Side-chain substitutions in a minibinder against a NitT/TauT family ATP-binding protein

The target is a NitT/TauT family transport system ATP-binding protein from [Pseudomonas] boreopolis.

Target sequence: MLQLLRLAELEGGDLRLTATGQRFVEAGTDARKHLLSQQLATYVPLAAHIRRVLDDRASHQAPLSRFSDELEDHMSEDNAAQTLRAVISWARYGEYFAYDEQAGLLTLDNPT

Starting binder sequence: MSEKELIEKVLLAIIYVASKLESGDINSKEYKKILKKLEKLLKKNGASDDVIDLFDTLKTQISLV

Predicted complex (target, then binder):
């Protein structure tokens, strides 16, 4: 949700961009991707967790099941898959981490 | 319409439609139909591949139902 990323808000029934949302609109493509990665790292604990795990591994890779198994302790398999799909999509755009669907591996394209 | 104006409209449109899904004013089927229409409008207004990629990214928020 865009409110979770602090880019827009509802205030008294009115939609408006936050200061960060205005920066996002005005940015060029590379700056926009970087800003999204910053918001993921700050406001989306699952995204930050995945990035940290990948950074700490020598391979900078982990199977998707590493994280889906954790989430399934607290939510349904379907909800875990939906949550991971959303976070992976956001991280791909922001270049925060990547997912190789055929290998089933989360990866860092920009390690350390 | 400028690229900045398209991006602003994308952000505001997605948060509006997502809020209607969360409140129950629309169901997930209606949500997907609205987003498909919005994508077509973006393409008709000359949205770049980057703007379309951004739209596809933002529509996959945690509320994907």

All structures and changes in binding described here are computed, not measured.

Candidate 1. The binder receives asparagine in place of Thr60, a third-helix residue that touches target Ser89. The variant is predicted to be about as good a binder as the starting design, which remains the working design. Asn60 reaches target Ala86 and forms hydrogen bonds to Ser89 and, through its backbone, Trp90, without evident benefit.

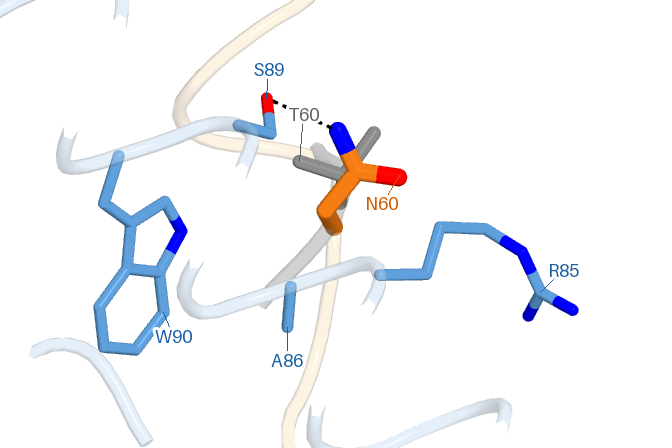
Asparagine in place of Thr60 near target Ala86, Ser89 and Trp90, with the old side chain gray, the new one orange and target residues blue. The close-ups each come from a single predicted structure, whose polar contacts are dashed; the text counts only contacts that most of the models share.

Candidate 2. Leucine is placed on the first helix instead of Ile7, which rests against target Val25. With this substitution, engagement is expected to be preserved, and the working design is unchanged. Leu7 keeps Val25 and adds target Arg32, suggesting that either branched hydrocarbon fits.

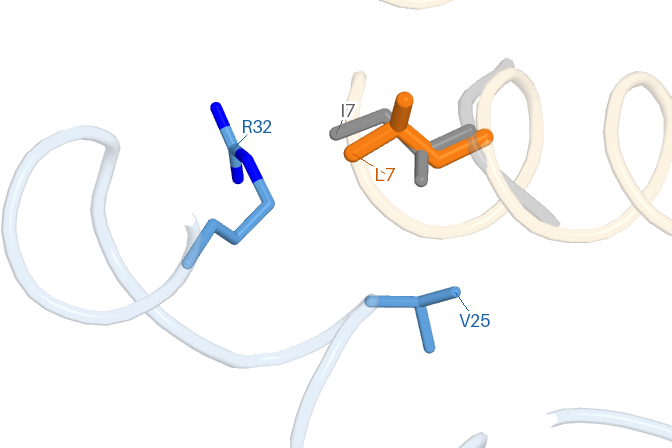
Leucine in place of Ile7, with target Val25 and Arg32.

Candidate 3. The binder carries valine in place of Thr57, which lies against target Trp90 and Tyr93 from the third helix. The predicted comparison is roughly a tie, so threonine stays. Valine has nearly the same shape and touches both rings, so the hydroxyl appears dispensable in this design.

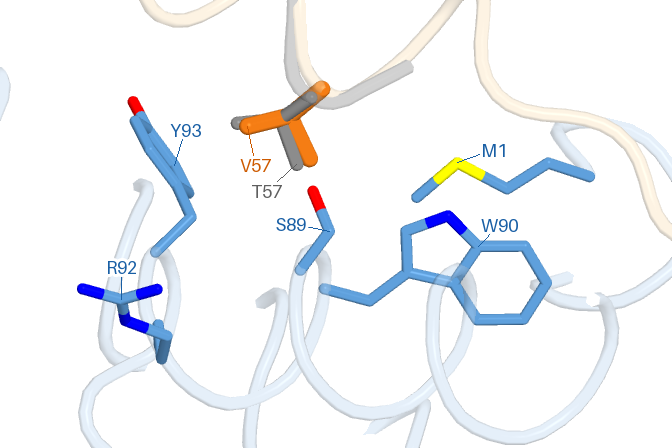
Valine in place of Thr57, with target Trp90, Arg92 and Tyr93.

Candidate 4. Lysine replaces the binder's Leu12, a first-helix contact for target Leu17. The variant is expected to bind worse and is set aside. Lys12 finds no stable partner, and binder Leu11, Ile15 and Tyr16 also lose contacts. A flexible, charged side chain probably covers this nonpolar patch poorly.

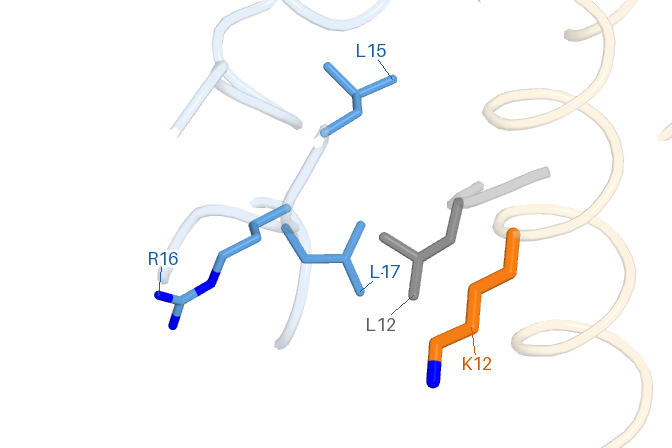
Lysine in place of Leu12, with target Leu15, Arg16 and Leu17.

Candidate 5. The substitution is phenylalanine in place of Leu11, which sits on the first helix among target Leu2, Leu17 and Phe24. The variant is predicted to bind far less strongly and is dropped. No reliable bound arrangement emerges, perhaps because a rigid ring cannot fit the space that leucine fills.

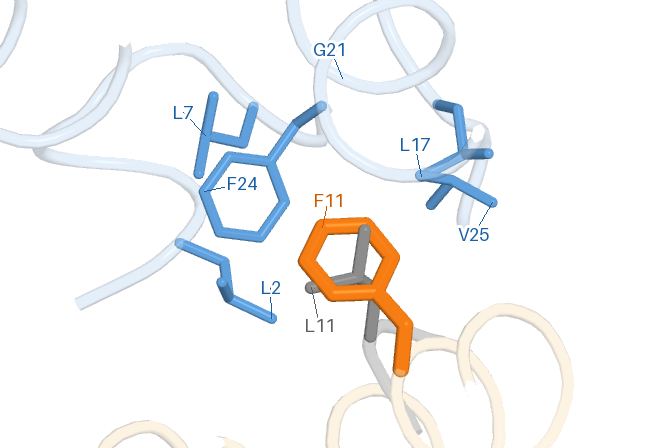
Phenylalanine in place of Leu11, with target Leu2, Leu17 and Phe24.

Candidate 6. Isoleucine takes the place of binder Thr57, the neighbor of target Trp90 and Tyr93. The result is a weaker predicted binder, and threonine is retained. Ile57 touches target Ser89 and Tyr93 but trades its packing against Trp90 for a backbone hydrogen bond, while binder Leu11 loses target Phe24. Since valine is tolerated, the extra carbon is the likely difficulty.

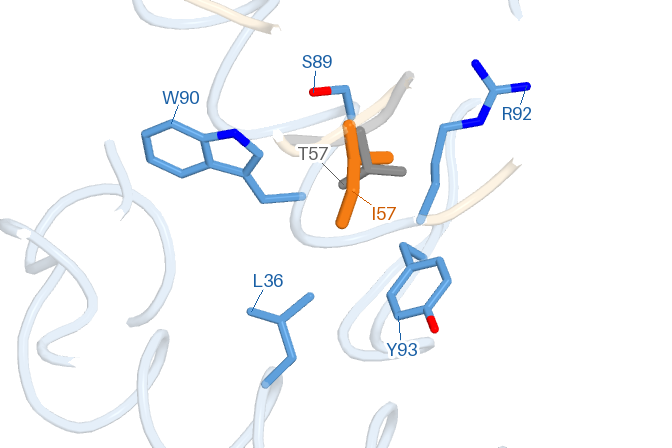
Isoleucine in place of Thr57, with target Ser89, Trp90 and Tyr93.

Candidate 7. The binder has glutamine in place of Ile7, beside target Val25. It is predicted to be a much worse binder than the working design, which stands. The complex cannot be modelled with confidence. Together with the tolerance for leucine, this suggests that the position needs a nonpolar side chain.

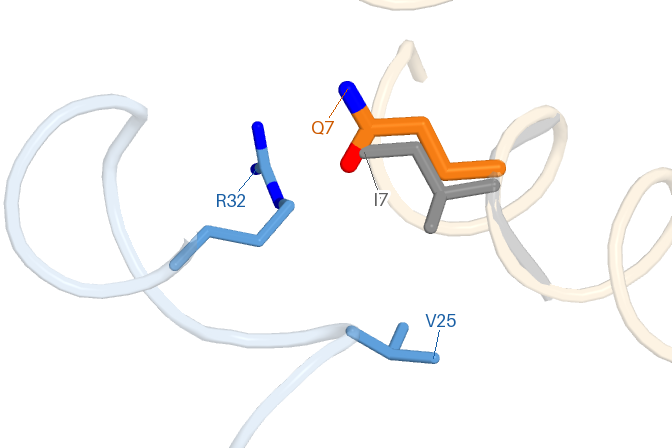
Glutamine in place of Ile7, overlaid on the earlier design's pose, with target Val25 and Arg32.

Candidate 8. Glutamate is substituted for Leu58, a third-helix residue touching target Leu2. Modelled engagement is severely impaired, and the substitution is discarded. No dependable pose is found. Burying a negative charge in greasy surroundings could disturb the interface or the binder's own fold.

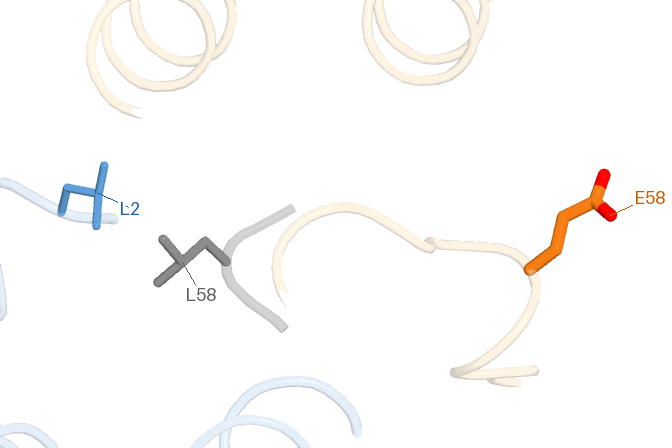
Glutamate in place of Leu58, overlaid on the earlier design's pose, with target Leu2.

Candidate 9. Near the end of the third helix, the binder takes methionine in place of Leu64, which meets target Ala86. Neither design has a clear predicted advantage, so leucine remains. Met64 makes no persistent contact, implying that this peripheral position contributes little at this stage.

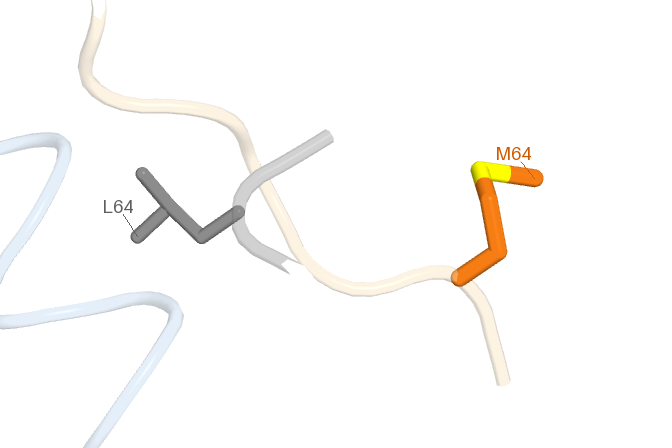
Methionine in place of Leu64, with the old binder overlaid on the new pose and no target residue near enough to draw.

Candidate 10. Serine replaces Asp53, which leans from the third helix onto target Tyr93. The binder is expected to bind worse, and aspartate is kept. The shorter serine only grazes Tyr93. It also removes a negative charge near target Lys33 and Arg92, which may add to the cost.

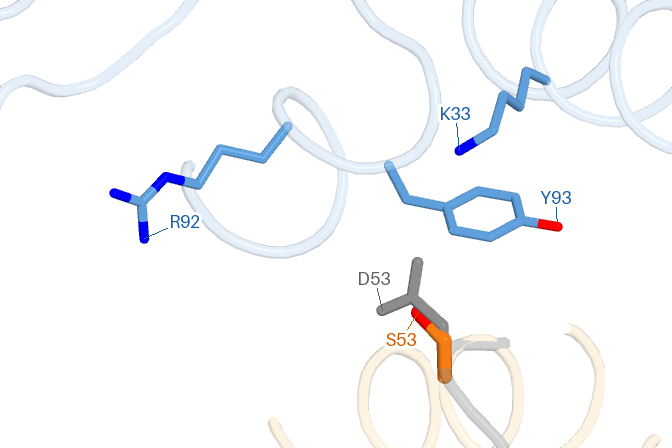
Serine in place of Asp53, with target Lys33, Arg92 and Tyr93.

Candidate 11. The binder carries alanine in place of Leu11, amid target Leu2, Leu17 and Phe24. This variant is computed to bind much less strongly and is not pursued. Its placement on the target is uncertain, and a lone methyl group presumably leaves a cavity. With phenylalanine also unfavorable, the site seems to require a close match in size.

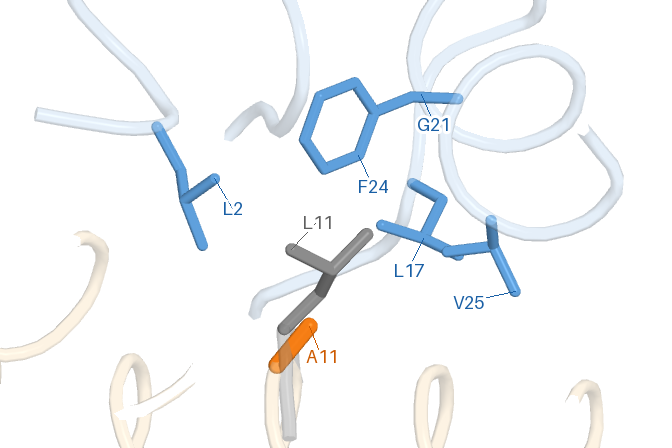
Alanine in place of Leu11, with target Leu2, Leu17 and Phe24.

Candidate 12. Methionine is introduced for Tyr16, a first-helix residue against target Leu15. The modelled binder is neither appreciably tighter nor weaker, leaving the working design as it is. Met16 maintains the contact, which apparently needs neither a ring nor a hydroxyl.

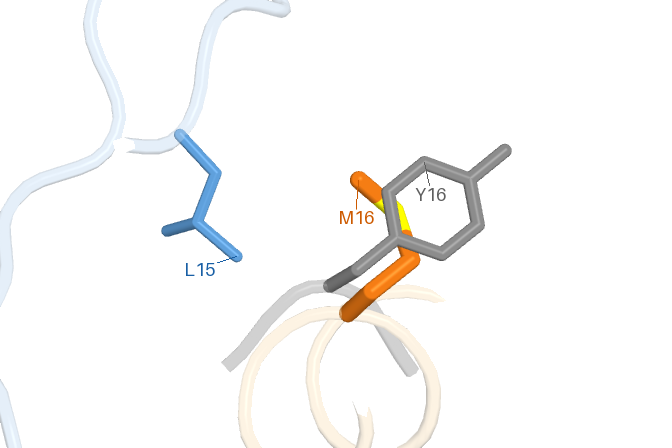
Methionine in place of Tyr16, with target Leu15.

Candidate 13. The third helix receives methionine in place of Gln61, which touches target Met1 and Trp90 and hydrogen-bonds to the Met1 backbone. The variant is predicted to be a far better binder and becomes the working design. Met61 gives up the hydrogen bond and lies between target Leu4 and Trp90. Binder Leu11 also gains Leu4, binder Ile7 gains target Phe24, and binder Leu11 and Leu58 release target Leu2. The target's N-terminal segment appears to resettle around a more continuous hydrophobic surface.

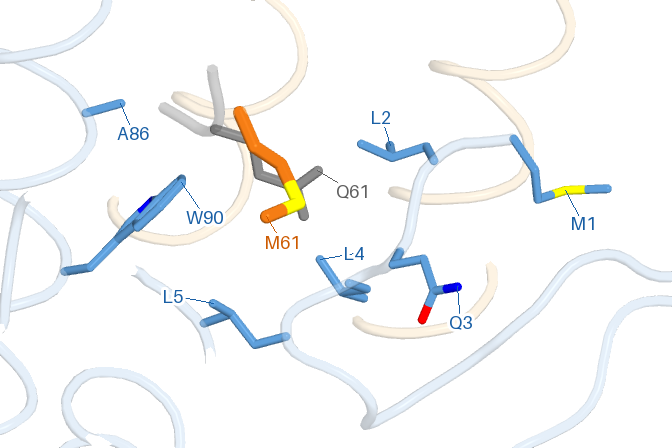
Methionine in place of Gln61, with target Met1, Leu2, Leu4 and Trp90.

Candidate 14. The substitution is tryptophan in place of Leu54, which contacts target Phe24 and Tyr93 from the third helix. Engagement is expected to be greatly impaired, so leucine stays. The prediction yields no trustworthy complex, plausibly because the indole is too bulky to lodge beside those rings.

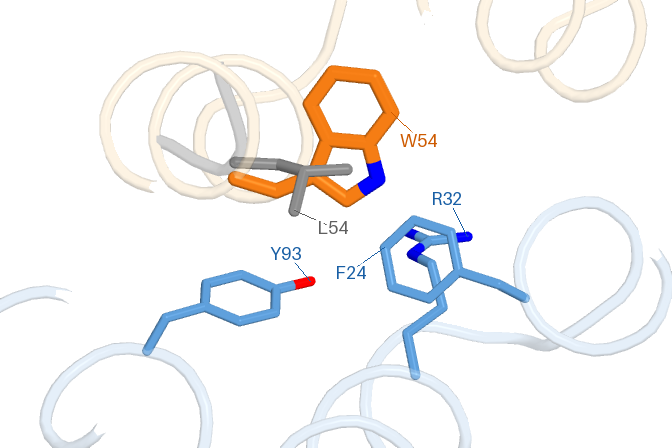
Tryptophan in place of Leu54, with target Phe24, Arg32 and Tyr93.

Candidate 15. Isoleucine replaces Lys4, which lies early in the first helix and forms a salt bridge with target Glu26 in the working design. The predicted advantage goes to the working design by a wide margin, and it is retained. Ile4 merely brushes target Val25, and binder Ile7 and Leu11 both lose target Phe24. The charge pair may hold this end of the helix in position.

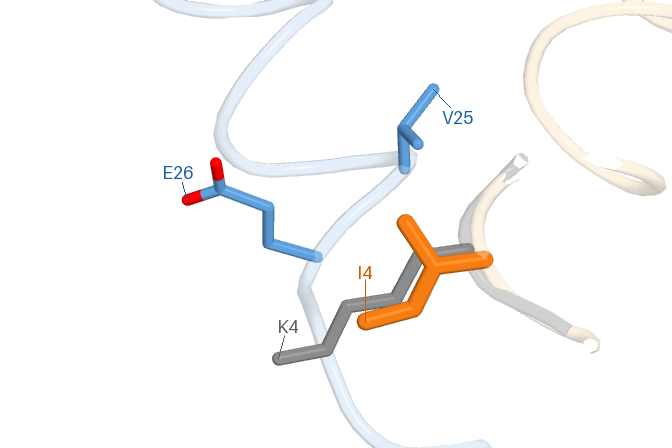
Isoleucine in place of Lys4, with target Val25 and Glu26.

Candidate 16. The first helix takes leucine in place of Ile15, which now touches target Ala8 and Glu9. The binder is expected to bind better, and this variant, still carrying Met61, becomes the working design. The new leucine keeps both contacts and adds the target's Leu15, while binder Ala18 and Met61 reach target Met1. Branching farther from the backbone probably improves the fit, and leucine also favors a helix.

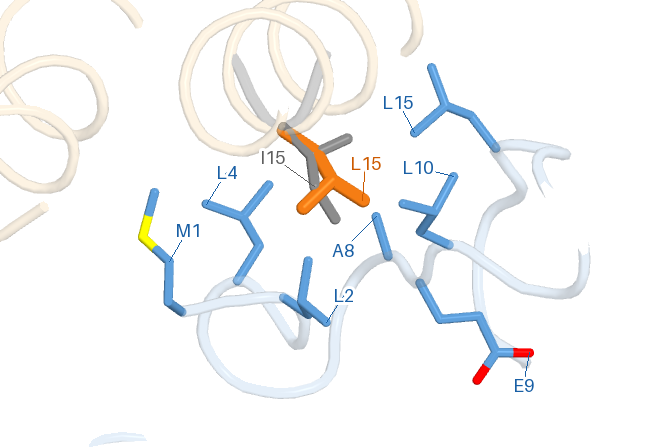
Leucine in place of Ile15, with target Met1, Ala8, Glu9 and Leu15.

Candidate 17. The binder has phenylalanine in place of Leu58, which by now lacks a consistent target contact. The variant is predicted to bind less strongly and is not adopted. Phe58 reaches target Leu7, Phe24 and Leu36, so the contacts alone do not explain the loss. The ring may crowd a nonpolar space that suits leucine better than either an aromatic or a charged group.

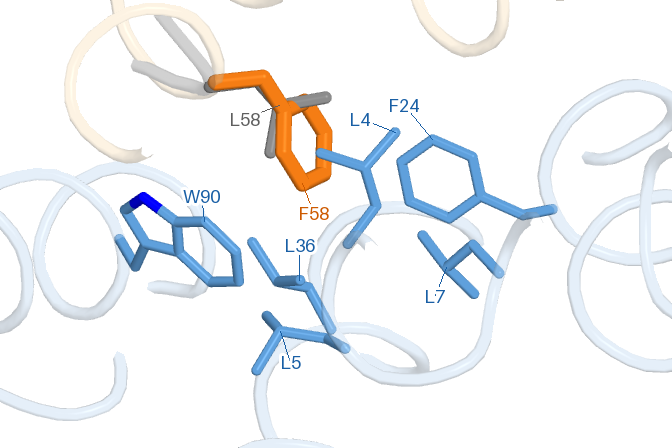
Phenylalanine in place of Leu58, with target Leu7, Phe24 and Leu36.

Candidate 18. Isoleucine in place of Thr57 is tested in the current working design, where the threonine touches target Trp90 and Tyr93 and hydrogen-bonds to Arg92. The result is a weaker predicted binder, and threonine remains. Ile57 keeps both rings and adds target Ser89 and a backbone hydrogen bond to Trp90, but loses the bond to Arg92. Binder Ala18 and Met61 also release target Met1. Added bulk again seems to disturb contacts elsewhere.

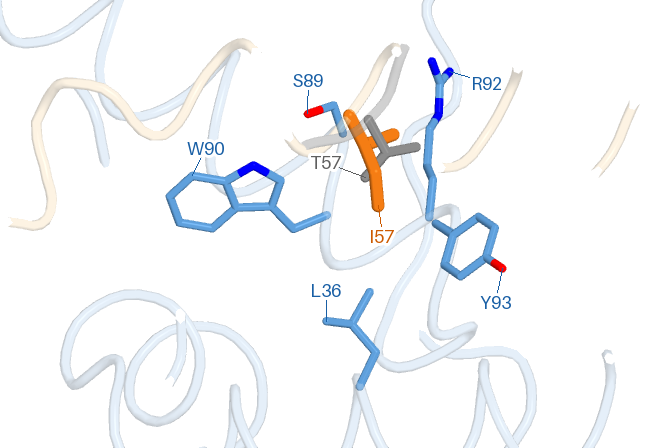
Isoleucine in place of Thr57, with target Ser89, Trp90, Arg92 and Tyr93.

Candidate 19. Serine replaces the binder's Thr60, which now touches target Ala86 and hydrogen-bonds to Trp90. The variant is predicted to be a worse binder than the working design and is set aside. Ser60 preserves both interactions, leaving the cause unclear. Given the earlier tolerance for asparagine, serine may simply be too small.

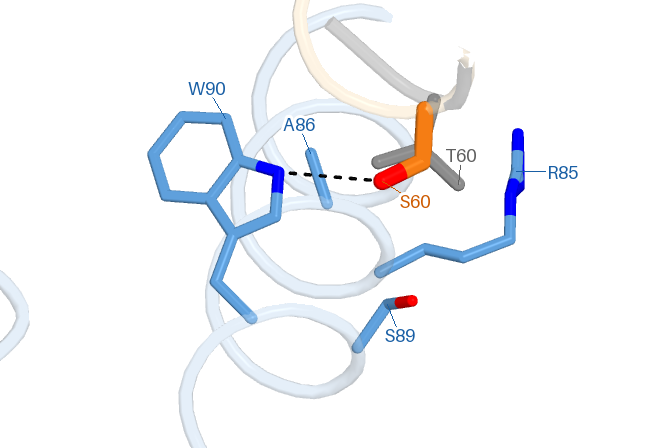
Serine in place of Thr60, with target Ala86, Ser89 and Trp90.

The best design overall is candidate 16, with methionine in place of Gln61 and leucine in place of Ile15. It has a confidently modelled interface and is predicted to bind far better than the starting design.

Final binder sequence: MSEKELIEKVLLAILYVASKLESGDINSKEYKKILKKLEKLLKKNGASDDVIDLFDTLKTMISLV

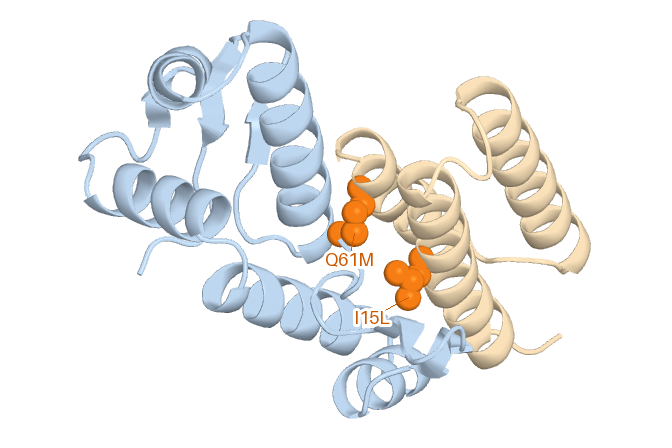
The final complex, with the target pale blue, the binder pale orange and the side chains that differ from the start as orange spheres.

For this target, the predictions favor two helices presenting closely fitted hydrophobic side chains. On the first, the binder needs isoleucine or leucine at position 7 against target Val25, leucine at 11 against target Leu17 and Phe24, and leucines at 12 and 15 along the target's strands. On the third, the favored residues are leucine at 54 beside target Phe24 and Tyr93, leucine at 58, and methionine at 61 between the target's N-terminal segment and Trp90. Binder position 57 suits a small branched residue, and 60 suits threonine or, in the starting design, asparagine. Positions 16 and 64 tolerate methionine.

Around this core, the predictions favor keeping complementary charges, notably binder Lys4 near target Glu26 and binder Asp53 near target Arg92. They disfavor polar or charged replacements at binder positions 7, 12 and 58, aromatic rings at 11, 54 and 58, isoleucine at 57, and smaller side chains at 11, 53 and 60.